# Reshaping a minibinder against a PadR protein

Our target was the transcription regulator PadR N-terminal domain-containing protein from the TACK group.

Here is the target sequence: MNNSELVRIEWTMFRGMFRLLILSILERSMMKGYHILKVIRQLTGRKPSMSTIHDILTELENKKLIKSITTQTGEKYYQITDIGKRVLNDIRARYKSRIIDILNLVFG

And here is the starting minibinder: DENETFLELFSKIGVDPVKIALDFFFLIRILFRRGMPERAQIVLNIFLDIVRADIEDDPEKRRRLRRLIREARGVSDEESLEEFFEKLIDLLRN

Structure prediction before any mutation:
């Protein structure tokens, strides 16, 4: 397997994970889109573009999992909704240990 | 609380069943390339259980999946894995 193929495999897996990471980040605190990107870069060591993050944020907002809030100074923040919290918590409660077991089998 | 399947929950965050299948395909392929076919079969069976739960209410898909589960026992390398996942992804789409 060459490096280009490995990068494609990792990127495919990380796109799904970015959705979960964004919901988890916003569960803790509302944030501007750029701050979300910085947290993802720090947590994953990957450097997704802002346009990639913005596309995901738009999709999550269209699905009503997050909402945008504009402050008095015109700054736009994203916040997780009750629907988003419920979906995230359902995934954690039902599949956390299974996901950990799979990752241990593959990378352990 | 558990009225939604794994695949239904992930569809809600924008990850469709075919993308999840591709993720599992790549994880299982890593295990074959590392020379760990027993672990590869374990992860394959985990994904088959996820699919089974998703199609439980569809008798035709249950019959097709039962056939695929028997074929899964013969998945022993990267080539047979690719052939198997083509059939499994077709089941998820149709």
């Amino acid at each position: 397997m060459n490096n280009s193929e490995l990068v494609r495999i990792e990127w495919t897996m990380f796109r799904g994970m970015f959705r979960l990471l964004i919901l988890s980040i916003l569960e803790r605190s509302m944030m501007k889109g750029y701050h979300i990107l910085k947290v993802i870069r720090q947590l994953t060591g990957r450097k997704p573009s802002m346009s990639t993050i913005h596309d995901i944020l738009t999709e999550l907002e269209n699905k009503k999992l997050i909402k945008s809030i504009t402050t008095q100074t015109g700054e736009k923040y994203y916040q997780i909704t009750d629907i988003g919290k419920r979906v995230l918590n359902d995934i954690r409660a039902r599949y956390k240990s299974r996901i950990i077991d799979i990752l241990n089998l593959v990378f352990g | 609380d558990e009225n939604e399947t794994f695949l239904e929950l992930f569809s809600k965050i924008g990850v469709d069943p075919v993308k999840i299948a591709l993720d599992f395909f790549f994880l299982i392929r890593i295990l074959f390339r590392r020379g760990m076919p027993e672990r590869a079969q374990i992860v394959l069976n985990i994904f088959l259980d996820i699919v089974r739960a998703d199609i439980e209410d569809d008798p035709e898909k249950r019959r097709r999946l039962r056939r695929l589960i028997r074929e899964a026992r013969g998945v022993s390398d990267e080539e047979s894995l690719e052939e198997f996942f083509e059939k499994l992804i077709d089941l998820l789409r149709n």

Every structure and outcome I'll describe came from a computer prediction, not from an experiment.

## 1. Binder position 2

Given proline in place of Glu2, predicted binding to the target stayed level. This loop residue only grazed target Arg94, and so did the proline. There was apparently little to lose by removing the charge, and we kept the starting design.

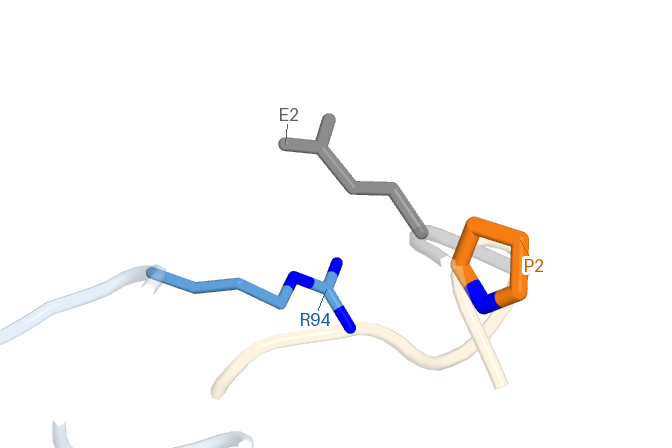
Proline in place of binder Glu2 near target Arg94, with the old side chain gray, the new one orange and the target blue. Throughout, dashed lines are the polar contacts of just the one model drawn; some don't hold up in repeat predictions, and the text doesn't count them.

## 2. Binder position 4

With aspartate in place of Glu4, modelled engagement of the target persisted essentially unchanged. The shorter acid kept this loop's backbone hydrogen bond to target Arg94 and no longer sat close to the like charge of target Asp90. Elsewhere, binder Arg29 lost its salt bridge with target Glu5. Perhaps those effects cancelled; the mutation was not retained.

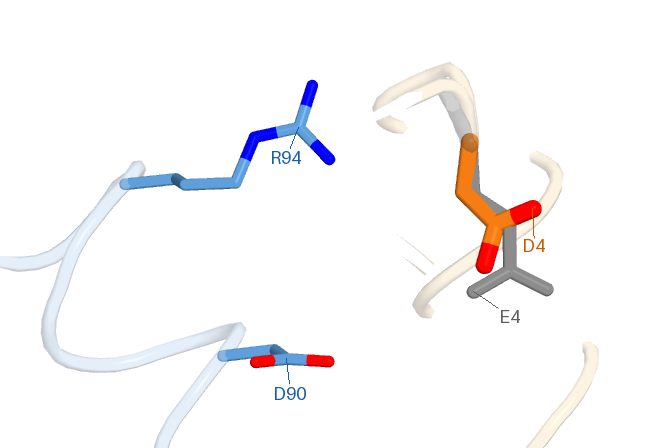
Aspartate in place of binder Glu4, with target Asp90 and Arg94.

## 3. Binder positions 23, 27 and 31

Valine in place of Asp23, glutamate in place of Leu27 and glutamine in place of Leu31 were worth a look, because together they severely impaired predicted binding. All three sat on the binder's second helix. Asp23 had rested on target Met13, Leu27 on target Met13, Val106 and Phe107, and Leu31 on target Val106.

The variant could not be placed reliably on the target and was dropped. My guess is that polar side chains suited that greasy surface poorly, though I can't blame any one mutation.

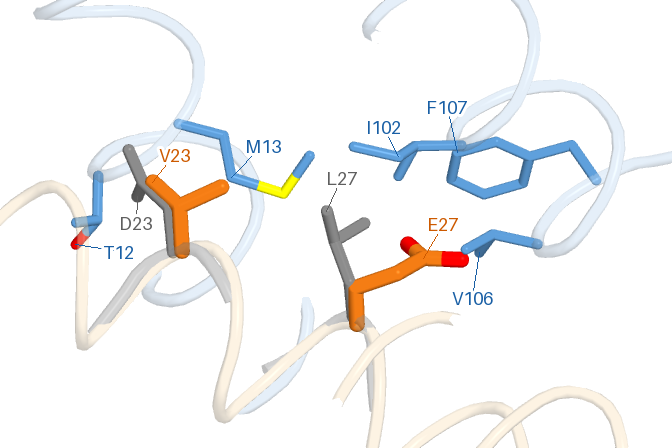
Glutamate in place of binder Leu27 and valine in place of Asp23, overlaid on the earlier pose near target Met13, Val106 and Phe107.

## 4. Binder positions 4, 13 and 14

Given tryptophan in place of Glu4, tryptophan in place of Ile13 and tyrosine in place of Gly14, predicted binding dropped steeply. Ile13, on the first helix, had nestled against target Leu20, Leu65 and Ile91, with a backbone hydrogen bond to target Arg19. In the flanking loops, Glu4 had bonded to target Arg94, and Gly14 had skimmed target Arg19, Glu59 and Lys63.

No dependable complex emerged. So much aromatic bulk may have overcrowded the site, and we stayed with the starting design.

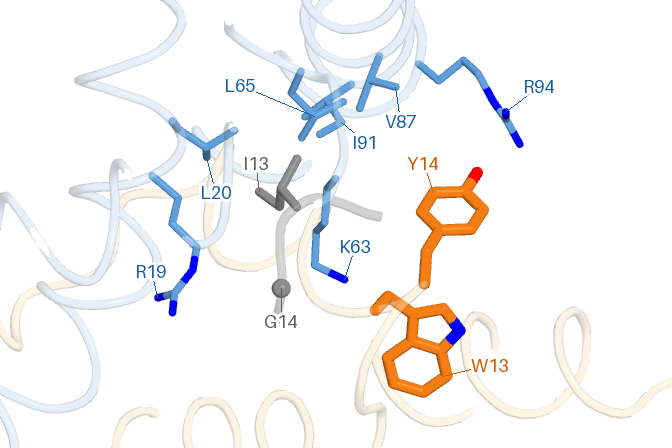
Tryptophan in place of binder Ile13 and tyrosine in place of Gly14, overlaid on the earlier pose near target Arg19, Leu20, Leu65 and Ile91.

## 5. Binder position 33

With serine in place of Arg33, computed engagement held steady. The arginine, on the second helix, had leaned on target Met1, whereas the small serine made no lasting contact. That suggested the contact was dispensable, but the starting design remained the best design so far.

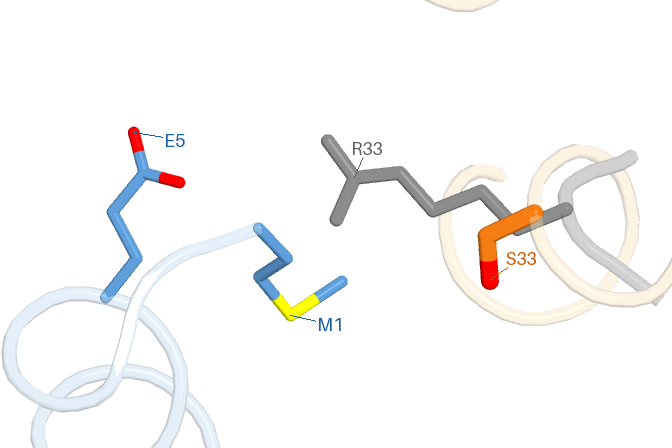
Serine in place of binder Arg33, with target Met1 and Glu5.

## 6. Binder positions 4, 26 and 50

Tryptophan in place of Glu4, glycine in place of Phe26 and lysine in place of Ile50 deserved a look, because the combination greatly weakened predicted binding. Glu4 had made its backbone bond to target Arg94, Phe26 had lain against target Ile9, and Ile50, on the third helix, had brushed target Arg98.

Glycine removes a packing surface and tends to loosen a helix, which offers one possible explanation. Without a trustworthy arrangement of the complex I can't say more, and we set the variant aside.

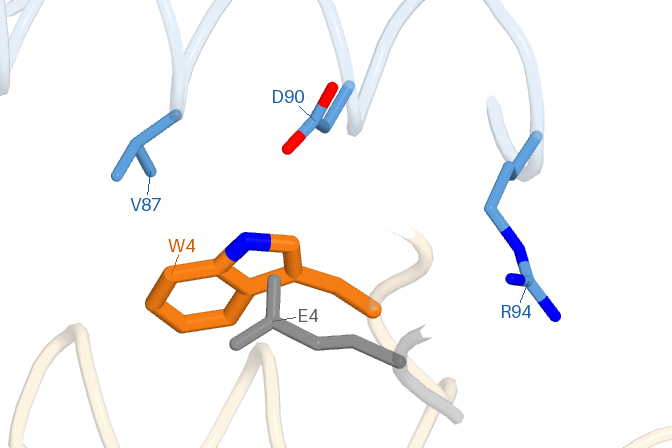
Tryptophan in place of binder Glu4, with target Val87, Asp90 and Arg94.

## 7. Binder positions 14, 33 and 46

Given alanine in place of Gly14, isoleucine in place of Arg33 and methionine in place of Ile46, expected binding fell sharply. Gly14 had made only glancing contact, Arg33 had touched target Met1, and Ile46, on the third helix, had pressed against target Arg98 and Ile102.

The variant's position on the target was uncertain, and it was discarded. Since position 33 had tolerated serine, I would first suspect lost flexibility at 14 or altered packing at 46, though neither was tested alone.

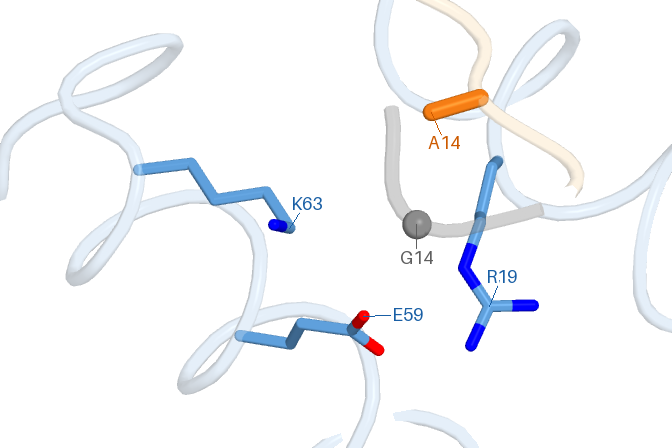
Alanine in place of binder Gly14, overlaid on the earlier pose near target Arg19, Glu59 and Lys63.

## 8. Binder positions 4, 31 and 34

With threonine in place of Glu4, phenylalanine in place of Leu31 and asparagine in place of Arg34, modelled engagement waned dramatically. Besides altering the loop beside target Arg94, this changed the surroundings of target Val106, where binder Leu31 had packed and binder Arg34 had hydrogen-bonded to the backbone.

The ring may have been too bulky, or asparagine too short, but there was no credible pose to check. None of these mutations went forward.

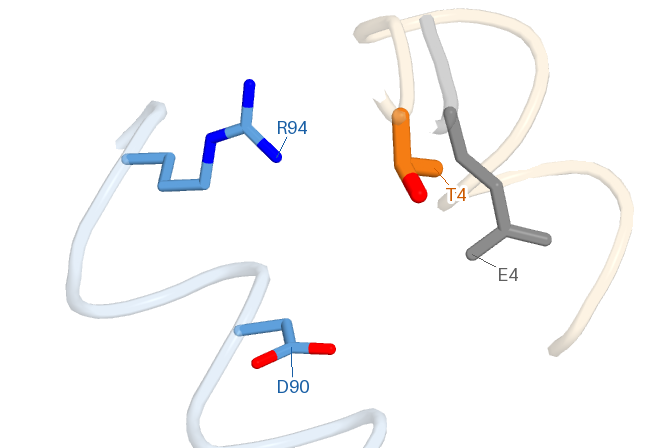
Threonine in place of binder Glu4, with target Asp90 and Arg94.

## 9. Binder position 79

Aspartate in place of Glu79 was worth a look, because it hardly moved predicted binding. Neither acid, out on the fifth helix, kept in touch with the target. A conservative swap there presumably had little to act on, and we left it behind.

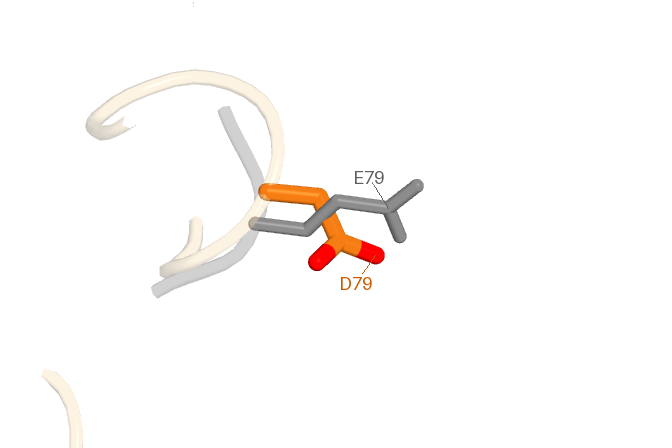
Aspartate in place of binder Glu79, with no target residue close enough to draw.

## 10. Binder position 1

Given glutamate in place of Asp1, computed binding stayed about the same. The aspartate at the start of the chain had just reached target Arg94, and the glutamate made no consistent contact. That light touch seemed to matter little, so the starting design still stood.

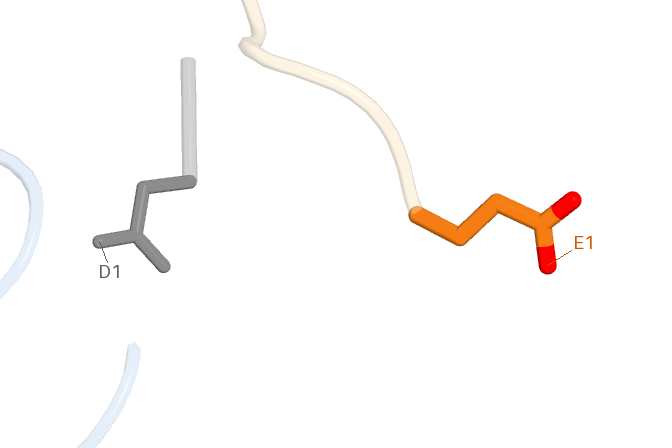
Glutamate in place of binder Asp1, with the old binder overlaid on the new pose and no target residue close enough to draw.

## 11. Binder position 23

With methionine in place of Asp23, predicted engagement of the target intensified. Aspartate had met target Met13, and methionine covered target Thr12 as well. Along the same helix, binder Lys19, Leu22 and Phe25 picked up target Thr12, Ile9 and Met1, respectively, although binder Arg29 lost its salt bridge with target Glu5.

A long, uncharged side chain probably suited this largely nonpolar patch better than an acid did. You'll recall that valine appeared here in variant 3, but the accompanying leucine replacements obscured its effect. The methionine variant became the best design so far.

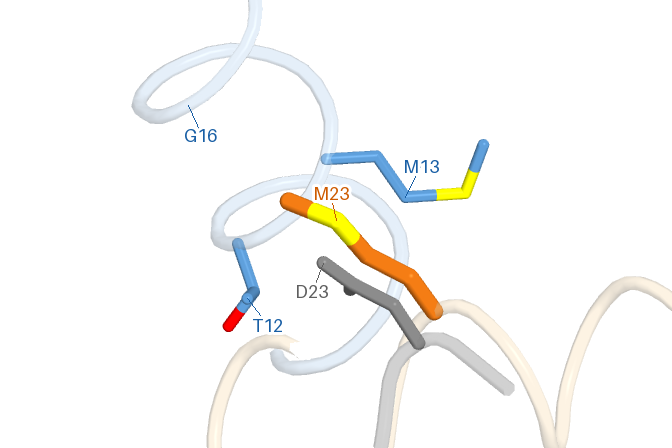
Methionine in place of binder Asp23, with target Thr12, Met13 and Gly16.

## 12. Binder position 39

Isoleucine in place of Arg39 merited a look, because it badly impaired predicted binding. From the third helix, arginine had lain against target Leu105 and hydrogen-bonded to the backbone of target Leu105 and Gly108. With isoleucine, no convincing bound arrangement appeared.

An isoleucine side chain cannot donate hydrogen bonds, so I infer that arginine's hold on the end of the target chain mattered. We kept Arg39.

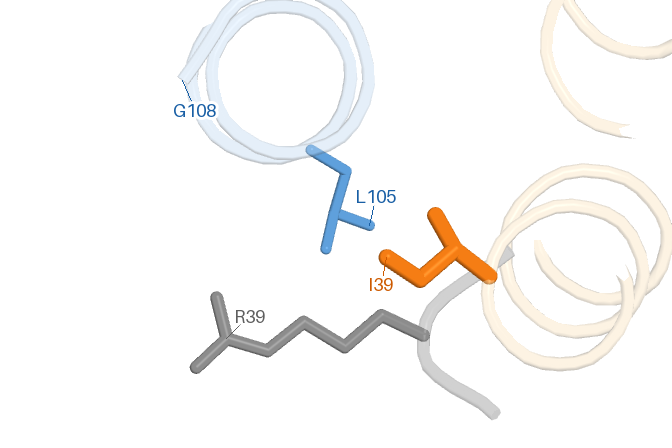
Isoleucine in place of binder Arg39, with target Leu105 and Gly108.

## 13. Binder position 15

Given isoleucine in place of Val15, predicted binding rose. The loop valine had only skirted target Gly16 and Arg19, while isoleucine settled against target Gly16 and Leu20. Binder Leu22 also gained target Thr12, and binder Met23 gained target Gly16, though binder Phe26 let go of target Ile9.

Glycine leaves a hollow on a helix surface, and the extra carbon plausibly helped fill it. Ile15 joined Met23 in the best design so far.

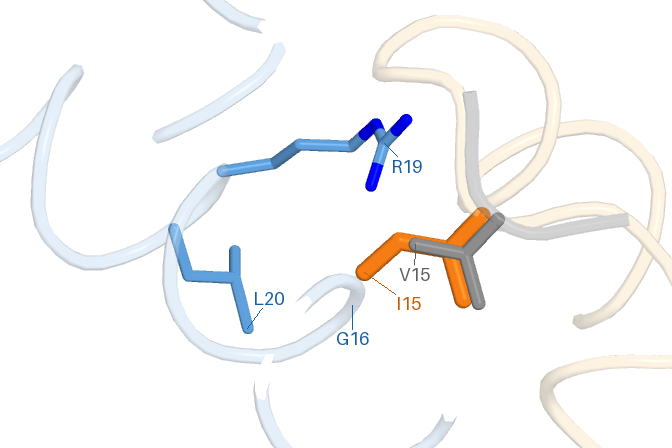
Isoleucine in place of binder Val15, with target Gly16, Arg19 and Leu20.

## 14. Binder positions 9, 12 and 30

With tyrosine in place of Leu9, proline in place of Lys12 and tyrosine in place of Ile30, computed engagement waned severely. On the first helix, Leu9 had fitted against target Asp90, Ile91 and Tyr95, and Lys12 against target Val87. On the second, Ile30 had covered target Val106 and Phe107.

Proline could have disrupted its helix, and the tyrosines could have crowded their sites. The complex was too uncertain to tell, and we dropped all three mutations.

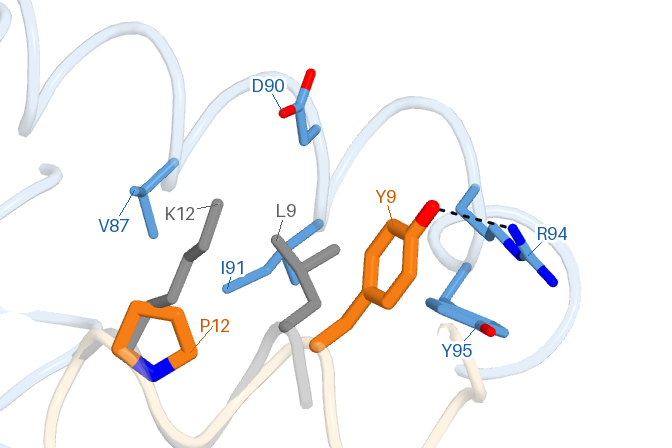
Tyrosine in place of binder Leu9 and proline in place of Lys12, with target Val87, Asp90, Ile91 and Tyr95.

## 15. Binder positions 22, 53 and 66

Tyrosine in place of Leu22, aspartate in place of Ala53 and aspartate in place of Arg66 were worth a look, because together they improved predicted binding. On the second helix, tyrosine lay against target Ile9 and Thr12, just as leucine had. Positions 53 and 66, on the third and fourth helices, had no stable target contact before or after. Meanwhile, binder Glu4 gained a salt bridge with target Arg94, and binder Phe26 regained target Ile9 as binder Phe25 lost it.

It's tempting to credit the broader ring, but no variant separated it from the aspartates. All three entered the best design so far.

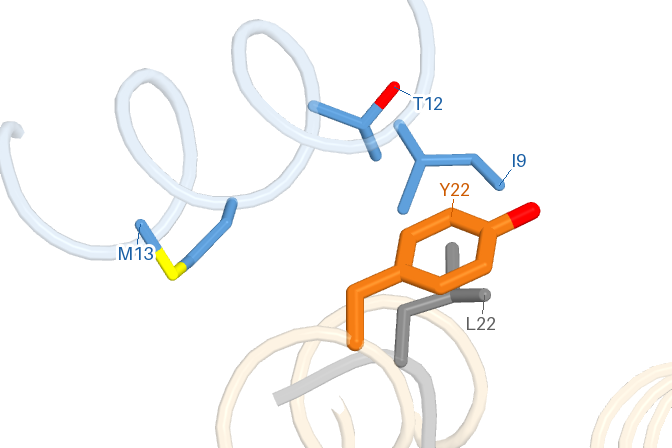
Tyrosine in place of binder Leu22, with target Ile9, Thr12 and Met13.

## 16. Binder position 25

Given leucine in place of Phe25, predicted binding dropped. The phenylalanine on the second helix had reached target Leu6, whereas leucine rested on target Ile9. The salt bridge between binder Glu4 and target Arg94 also vanished, which the local contacts didn't explain. The ring's longer reach may have been useful, and we kept Phe25.

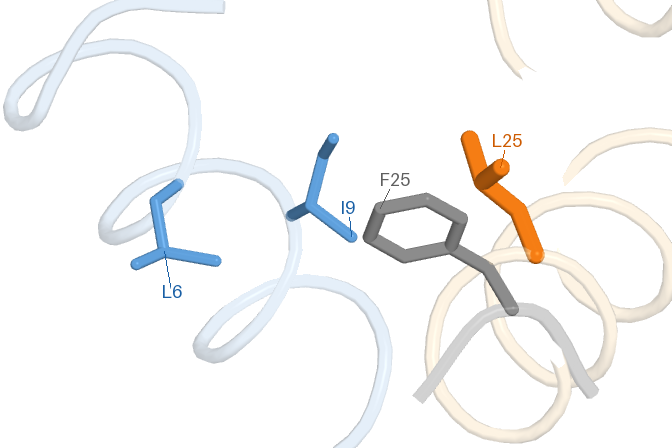
Leucine in place of binder Phe25, with target Leu6 and Ile9.

## What the predictions favored

The best design overall was variant 15, which carried Ile15, Tyr22, Met23, Asp53 and Asp66. Its interface was modelled with confidence, and its predicted binding was far better than the starting design's.

Here is its sequence: DENETFLELFSKIGIDPVKIAYMFFFLIRILFRRGMPERAQIVLNIFLDIVRDDIEDDPEKRRRLDRLIREARGVSDEESLEEFFEKLIDLLRN

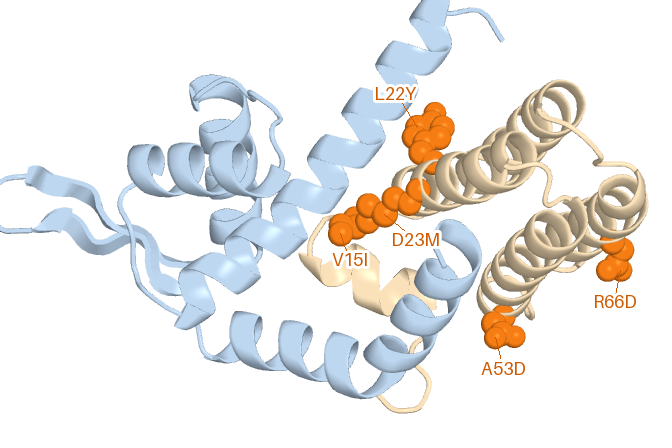
The whole final complex, with the target pale blue, the binder pale orange and side chains that differ from the start as orange spheres.

So what did this target want? The predictions favored a broad nonpolar face. Binder Phe6, Leu9, Phe10 and Ile13 covered the region around target Leu20, Ile91 and Tyr95. Binder Phe24, Leu27, Ile30, Leu31 and Ile46 covered target Ile102, Val106 and Phe107, while the rings of binder Tyr22 and Phe26 met target Ile9.

Single mutations gave the clearest preferences: isoleucine over valine at binder position 15, methionine over aspartate at 23, phenylalanine over leucine at 25, and arginine over isoleucine at 39. That arginine, like binder Arg34, offered hydrogen bonds to the backbone at the end of the target chain. The lone swaps at binder positions 1, 2, 4, 33 and 79 made little difference.

As for what to avoid, the predictions argued most directly against giving up binder Arg39. More tentatively, since these mutations came in groups, they disfavored polar replacements for the interface leucines, bulky rings at already packed aliphatic sites such as 9, 13, 30 and 31, and glycine or proline within the contacting helices.